The starting design is a 91-residue minibinder that lays its second and third helices against a helical face of the target, a STAS/SEC14 domain-containing protein from Cytophagales. The structures and binding effects described here are all computed, not measured.

Target: MTVLKRTSGINFVKIEHCKNTNTVITKWQGYCPHDNIMEGMQAGLTVLKSSKAKRWIMDTEMMEGSLSDSLSWLIKIWLPAARYAGLETMAFVTSRNIFTELSTKEYAIKSNKTGNEHFLSLEDAKRWIVKQ

Starting binder: MKFSKEKQERIKRLIEFFKELIALQKDFLKKYPNSSDAKKVYRDLVFFEAAYEAFLELIPEDEIDDEDIDYLEENVLFYREKILERIKKNQ

This is the structural model for those sequences.
């Protein structure tokens, strides 16, 4: 498990490899500006490569604010790199924050190459992603 | 290749920017493996090696527009500034 912190010392993402589902899980919390998104997604890619996982769950339940500032980077740079590294399927745990929820659904629509289904719980996302 | 001469030169320049960045990241990890920055530089290296290879796969397909090149170049050059700053910090 990897935990990344803001300069304030507050954790903004926890990253783990779930062996049971062979899935990278990123659990985000709070407002994550573009620099935090890049750092977390790059760290998660390192875990994806080392674990040889092909599945990724974005758990945004506790994330706040919009991902709009990061959408172009995620779609144009991160996603192609992640697919080259072996990523096949992604799922989301829906944020409690409406702005975050709308932005992750916008990502899903614009990048519909990896499934990108949204679920209300991590357990539902896990059940879905292993069948893909 | 169906790219204009100008676009071919932009692609060649971007390839060199990728290669330079990756080389600087590798050299940093070789010289400063115990640096407090080493984990971040390693994560950057993993990412940019994958991004570079993904970019190369698009060239034969003629699927790269000028906006994609601009955006990739901005990102690569931003990280070039970061690695140069980290090298200076560790000298």
């Amino acid at each position: 498990m990897t935990v990344l912190k803001r300069t304030s010392g507050i954790n903004f993402v926890k990253i783990e490899h779930c062996k049971n589902t062979n899935t990278v899980i990123t659990k985000w919390q709070g407002y994550c500006p573009h620099d935090n998104i890049m750092e977390g997604m790059q760290a998660g890619l390192t875990v994806l490569k080392s674990s040889k996982a092909k599945r990724w769950i974005m758990d945004t339940e506790m994330m706040e604010g919009s991902l709009s500032d990061s959408l172009s980077w995620l779609i144009k740079i991160w996603l192609p790199a992640a697919r080259y590294a072996g990523l096949e399927t992604m799922a989301f745990v829906t944020s409690r924050n409406i702005f975050t929820e709308l932005s992750t659904k916008e990502y899903a629509i614009k990048s519909n190459k990896t499934g990108n289904e949204h679920f209300l719980s991590l357990e539902d996302a896990k059940r879905w992603i292993v069948k893909q | 290749m169906k790219f204009s001469k100008e676009k071919q030169e932009r692609i060649k320049r971007l390839i060199e920017f990728f290669k330079e960045l990756i080389a600087l990241q590798k050299d940093f990890l070789k010289k400063y493996p115990n640096s407090s920055d080493a984990k971040k530089v390693y994560r950057d290296l993993v990412f940019f090696e994958a991004a570079y290879e993904a970019f190369l796969e698009l060239i034969p397909e003629d699927e790269i527009d000028d906006e994609d090149i601009d955006y990739l170049e901005e990102n690569v050059l931003f990280y070039r500034e970061k690695i140069l700053e980290r090298i200076k910090k560790n000298q």

On helix 2, the binder's Phe47 sits among the target's Gln42, Trp73, Ile77, Trp78 and Ala81, while its Glu53 and Glu57 lie against the target's Tyr84. Helix 3 runs past the target's Lys76 and Ile77. Each step changes the binder and is compared with the working design, the best so far.

## Step 1: E53V

Glu53, on helix 2, rests against the target's Tyr84. With valine there, predicted binding is much weaker. Val53 still touches the ring, but the binder's Glu57 loses Tyr84 and its Tyr71 stops leaning on the target's Lys76. A short, β-branched residue may suit this helical position less well than a long polar one.

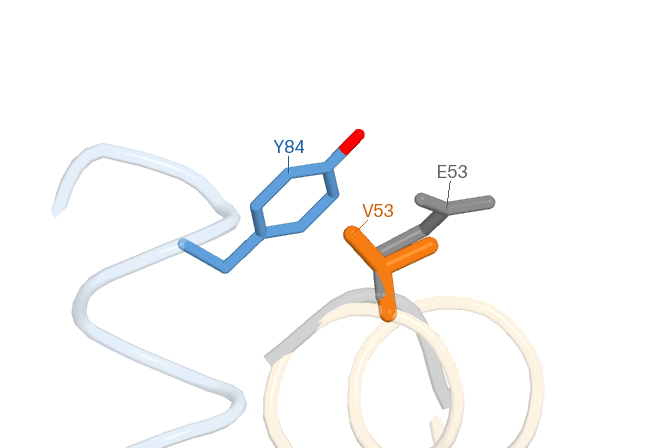
E53V beside the target's Tyr84, with the old side chain in gray, the new one in orange and target residues in blue. Each close-up shows one of several predicted models, with close polar atoms joined by dashes; some don't hold up in repeat predictions, and the text doesn't count them.

## Step 2: N75F

Asn75, on helix 3, touches the target's Ile77. Phenylalanine is predicted to be tolerated, with no real gain, so asparagine stays. The ring keeps Ile77 and also reaches the target's Trp73, but extra contact alone is evidently not enough.

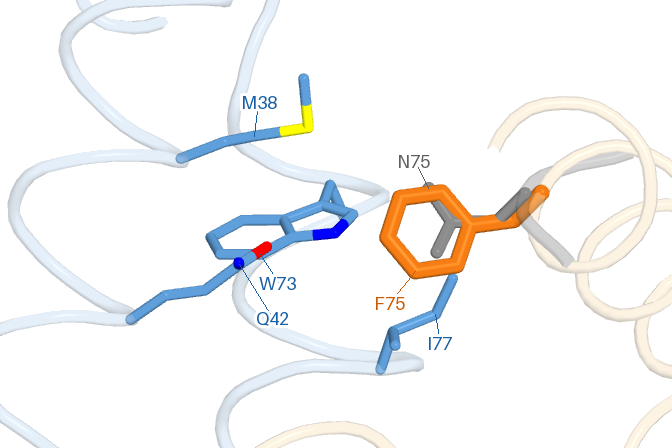
N75F with the target's Met38, Gln42, Trp73 and Ile77.

## Step 3: F47V+A51M

Phe47 occupies the largely hydrophobic patch around the target's Trp73, Ile77 and Trp78, while Ala51, a turn along, only grazes the target's Ala81. The pair is predicted to be severely damaging. The complex cannot be placed reliably, so there are no new contacts to read. Losing the central ring is a plausible cause, though methionine could also crowd the interface.

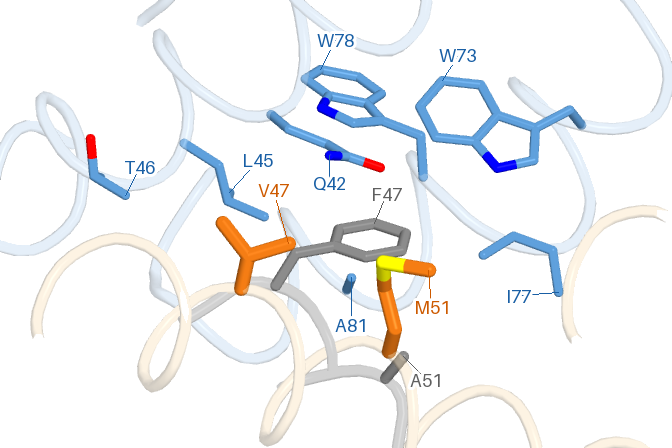
F47V+A51M with the target's Gln42, Trp73, Ile77, Trp78 and Ala81.

## Step 4: R43Q+A50F

On helix 2, Arg43 meets the target's Ala43, and Ala50 its Ala81. Predicted affinity is about the same after both changes, and neither is kept. Gln43 retains its partner, and Phe50 spreads over the target's Leu45, Lys49, Ala81, Tyr84 and Ala85. The binder's Asp44, however, loses its hydrogen bond to the target's Gln42, so gains and losses may cancel.

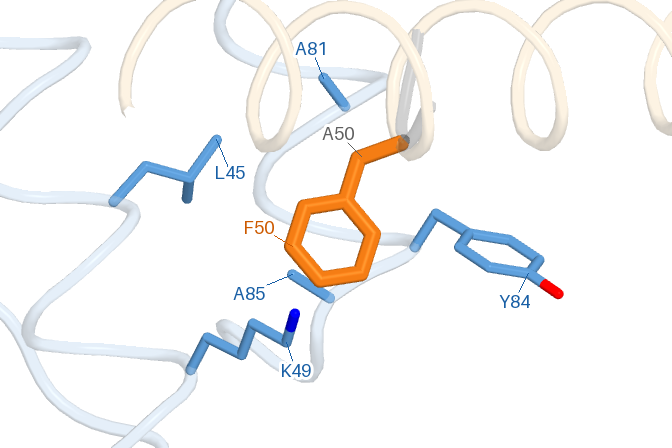
A50F with the target's Leu45, Lys49, Ala81, Tyr84 and Ala85.

## Step 5: E67D+Y71A

On helix 3, Glu67 forms a salt bridge with the target's Lys76. Tyr71 lies across the target's Ser72, Trp73, Lys76 and Ile77 and hydrogen-bonds to the Trp73 backbone. The variant comes out ahead in the prediction and becomes the working design. Asp67 has no lasting partner, and Ala71 merely brushes Lys76 and Ile77, so the contacts do not explain the gain. Less bulk might let the helix settle better, but neither change can be credited alone.

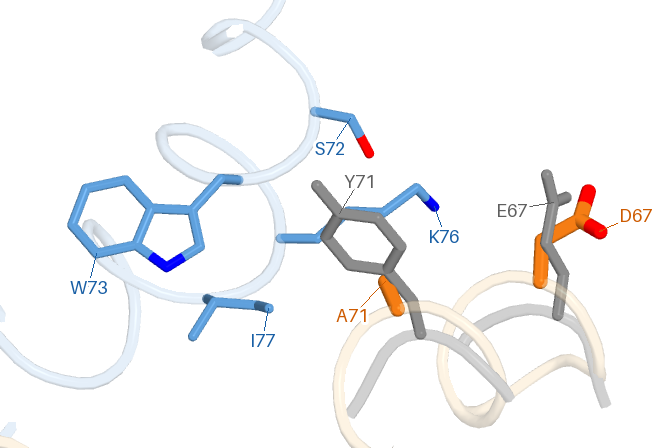
E67D+Y71A with the target's Ser72, Trp73, Lys76 and Ile77.

## Step 6: Y79M

Tyr79, further along helix 3, rests on the target's Met38 and hydrogen-bonds to its Gln42. The methionine variant is predicted to bind much more weakly. Met79 holds neither partner, which suggests that a flexible hydrophobic chain cannot replace a rigid ring tipped with a hydroxyl.

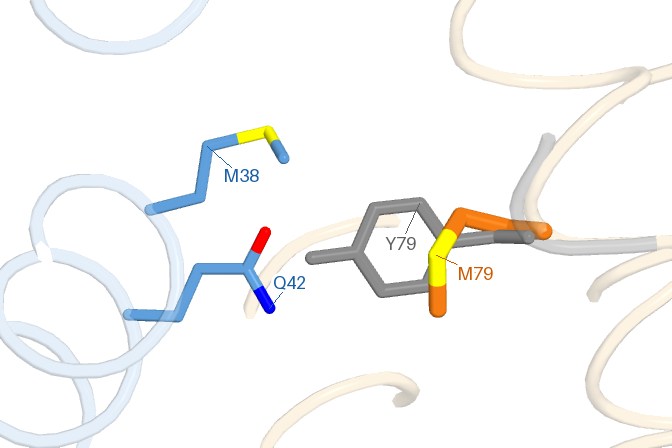
Y79M with the target's Met38 and Gln42.

## Step 7: A50G

The methyl group of Ala50 sits against the target's Ala81. Glycine comes out far behind in the prediction. It only skims the target's Ala81 and Tyr84, probably leaving a gap, and its flexibility may also loosen helix 2.

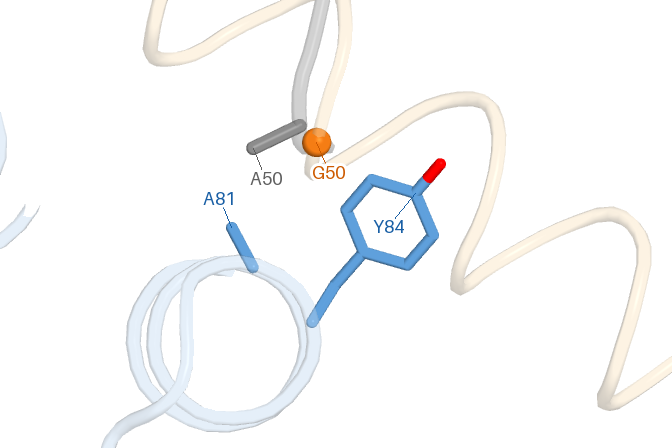
A50G with the target's Ala81 and Tyr84.

## Step 8: R43N

Arg43 lies against the target's Ala43. Asparagine is predicted to be advantageous and is carried forward. It keeps that contact and adds a hydrogen bond to the target's Thr46, while the binder's Lys40 gains a salt bridge with the target's Glu39. The short amide seems well placed for Thr46, a bond the longer glutamine did not make in step 4.

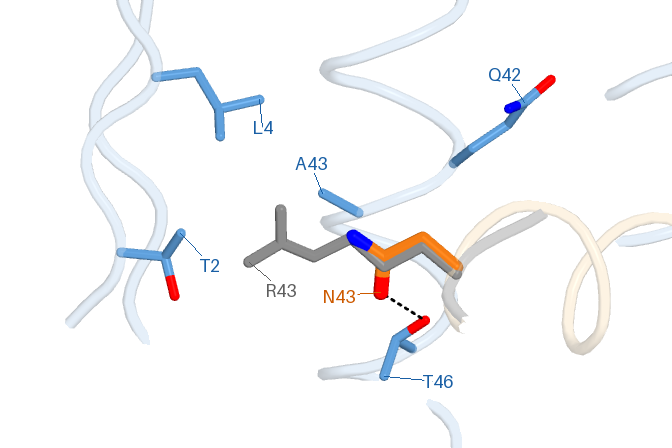
R43N with the target's Gln42, Ala43 and Thr46.

## Step 9: A54M+F78W

Ala54, on helix 2, touches the target's Pro80, and Phe78, on helix 3, its Met38. With both enlarged, predicted affinity is far lower. Each keeps its partner and the binder's Ala71 now meets the target's Ile77, but the Lys40 salt bridge and Ala50's contact with the target's Ala81 disappear. Added bulk at either position may shift how the helices sit.

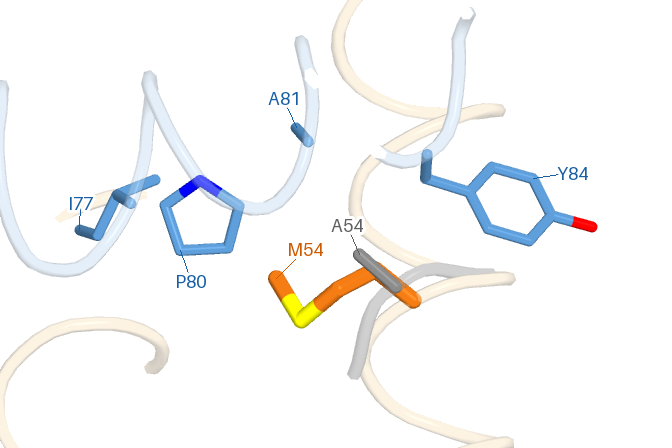
A54M with the target's Ile77, Pro80, Ala81 and Tyr84.

## Step 10: A54K+Y79N

These changes replace Ala54, beside the target's Pro80, and Tyr79, which engages its Met38 and Gln42. Predicted binding is weaker. Lys54 reaches both Pro80 and the target's Tyr84, and Ala71 again meets the target's Ile77, but Asn79 keeps no stable contact. Given step 6, losing tyrosine is the likelier cause, although the lysine's effect is not isolated.

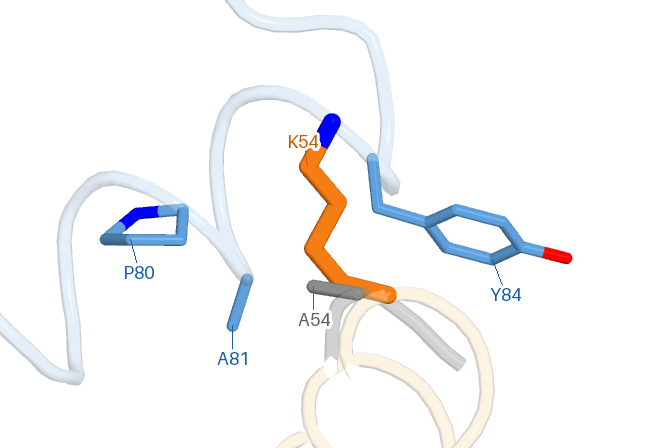
A54K with the target's Pro80, Ala81 and Tyr84.

## Step 11: V46A

Val46, on helix 2, makes only glancing contact with the target's Thr46 and Lys49. Alanine comes out behind in the prediction. Its backbone accepts a hydrogen bond from Lys49, while the Lys40 salt bridge is lost. Valine's nonpolar bulk may support the fit more than its light contacts suggest.

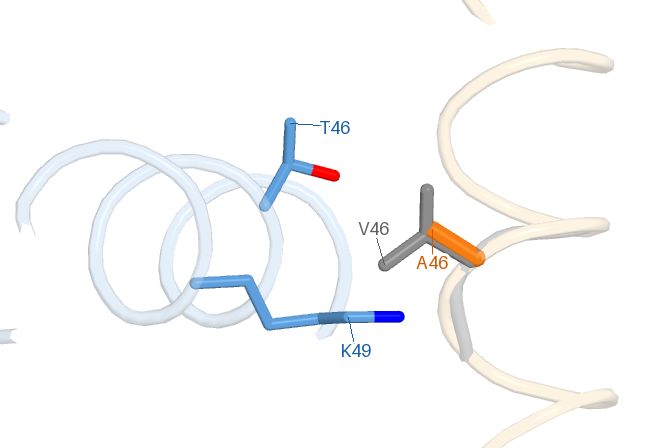
V46A with the target's Thr46 and Lys49.

## Step 12: R80I

Arg80, on helix 3, has no persistent partner on the target. Isoleucine leaves predicted affinity essentially unchanged and is not kept. It too stays clear of the target. The Lys40 salt bridge disappears here without evident cost, so its loss is unlikely to explain the other setbacks by itself.

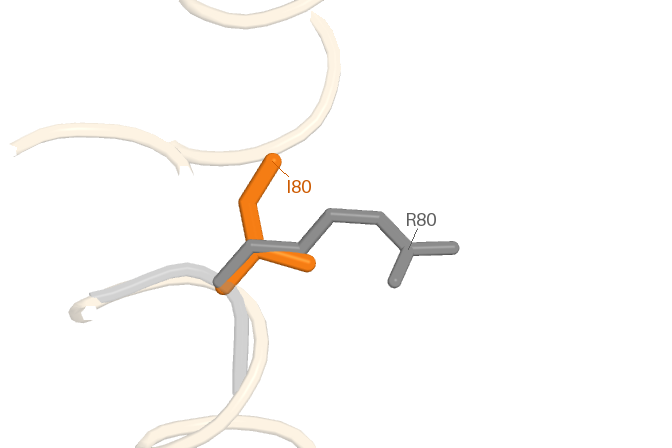
R80I, with no target residue near enough to be drawn.

## Step 13: F47Y+A50F

Phe47 sits in the patch around the target's Trp73 and Trp78, with Ala50 nearby on the target's Ala81. This combination is predicted to bind far more weakly. Tyr47 hydrogen-bonds to Trp73 but gives up the target's Ile77 and Ala81. Phe50 again spreads toward the target's Tyr84, and Asp44 again loses its hydrogen bond. Since a pair containing Phe50 was tolerated in step 4, suspicion falls on the added hydroxyl, though the two rings may also compete for room.

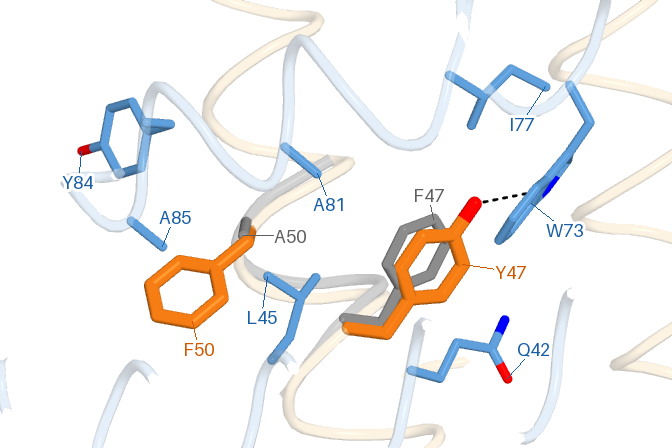
F47Y+A50F with the target's Gln42, Trp73, Ile77, Ala81 and Tyr84.

## Step 14: A50T+E53Q

Ala50 contacts the target's Ala81, and Glu53 its Tyr84. Together the changes are predicted to be tolerated, without improvement, and the working design stands. Thr50 keeps Ala81, adds the target's Leu45 and hydrogen-bonds to its Lys49, while Gln53 stays on Tyr84. The binder's Phe47 also gains Leu45 and its Ala54 gains Tyr84, but its Tyr42 leaves the target's Thr46. Set beside step 1, this hints that side-chain shape matters more than charge at position 53.

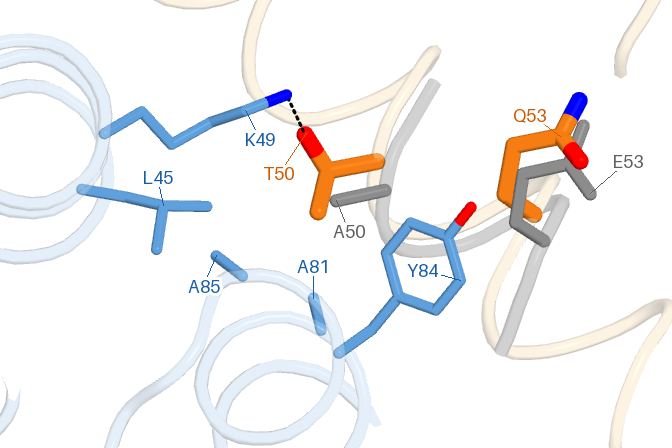
A50T+E53Q with the target's Leu45, Lys49, Ala81 and Tyr84.

## Step 15: V46E+Y79D

Acidic residues replace Val46, which skims the target's Thr46 and Lys49, and Tyr79, which meets its Met38 and Gln42. The prediction puts this pair far behind. Glu46 forms a salt bridge with Lys49, but Asp79 finds no lasting partner and the Lys40 salt bridge goes. The new ion pair apparently cannot offset the losses, and either change could contribute.

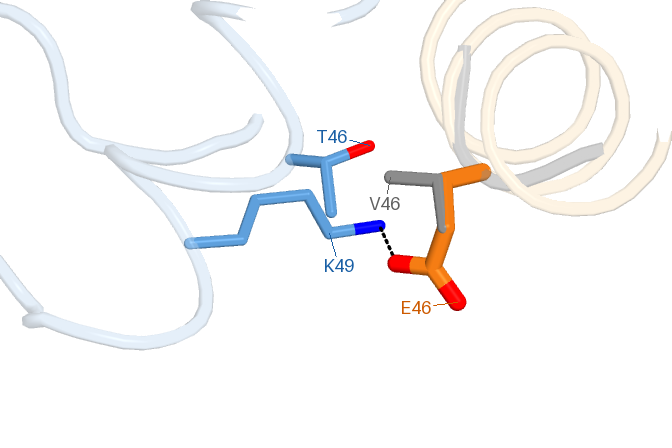
V46E with the target's Thr46 and Lys49.

## Step 16: N75W

Asn75 rests against the target's Ile77. Tryptophan is predicted to be highly damaging. It touches the target's Trp73 and Ile77, as the tolerated phenylalanine did, while Phe47 gains the target's Leu45 and the Lys40 salt bridge is lost. These contacts do not account for so large a drop, but the bigger ring may exceed the space available.

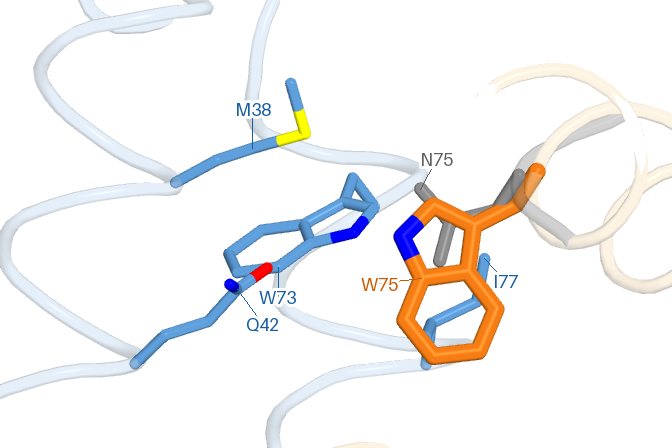
N75W with the target's Met38, Gln42, Trp73 and Ile77.

## The final design and what the target wants

The best design carries R43N+E67D+Y71A. It is predicted to bind much more tightly than the start, with a confidently modelled interface.

Final binder: MKFSKEKQERIKRLIEFFKELIALQKDFLKKYPNSSDAKKVYNDLVFFEAAYEAFLELIPEDEIDDDDIDALEENVLFYREKILERIKKNQ

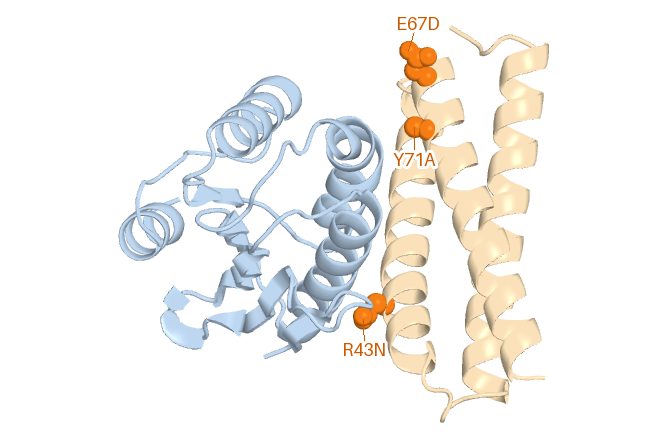
The final complex, with the target in pale blue, the binder in pale orange and side chains that differ from the start as orange spheres.

The predictions favor a binder with Phe47 in the patch around the target's Trp73, Ile77 and Trp78, and Tyr79 spanning the target's Met38 and Gln42. Every variant replacing either comes out behind, though only Tyr79 is changed on its own. Around these rings they favor a short amide at binder position 43 for the target's Thr46, valine at 46, at least a methyl group at 50, and a long polar side chain at 53 against the target's Tyr84. Asp67 and Ala71 are favored as a pair, with the binder's Asp68 still bridging to the target's Lys76.

The predictions argue against glycine at binder position 50, valine at 53, tryptophan at 75, and enlarging 54 and 78 together. On this surface, adding contacts does not reliably strengthen predicted binding, and keeping the two central rings seated appears to matter more.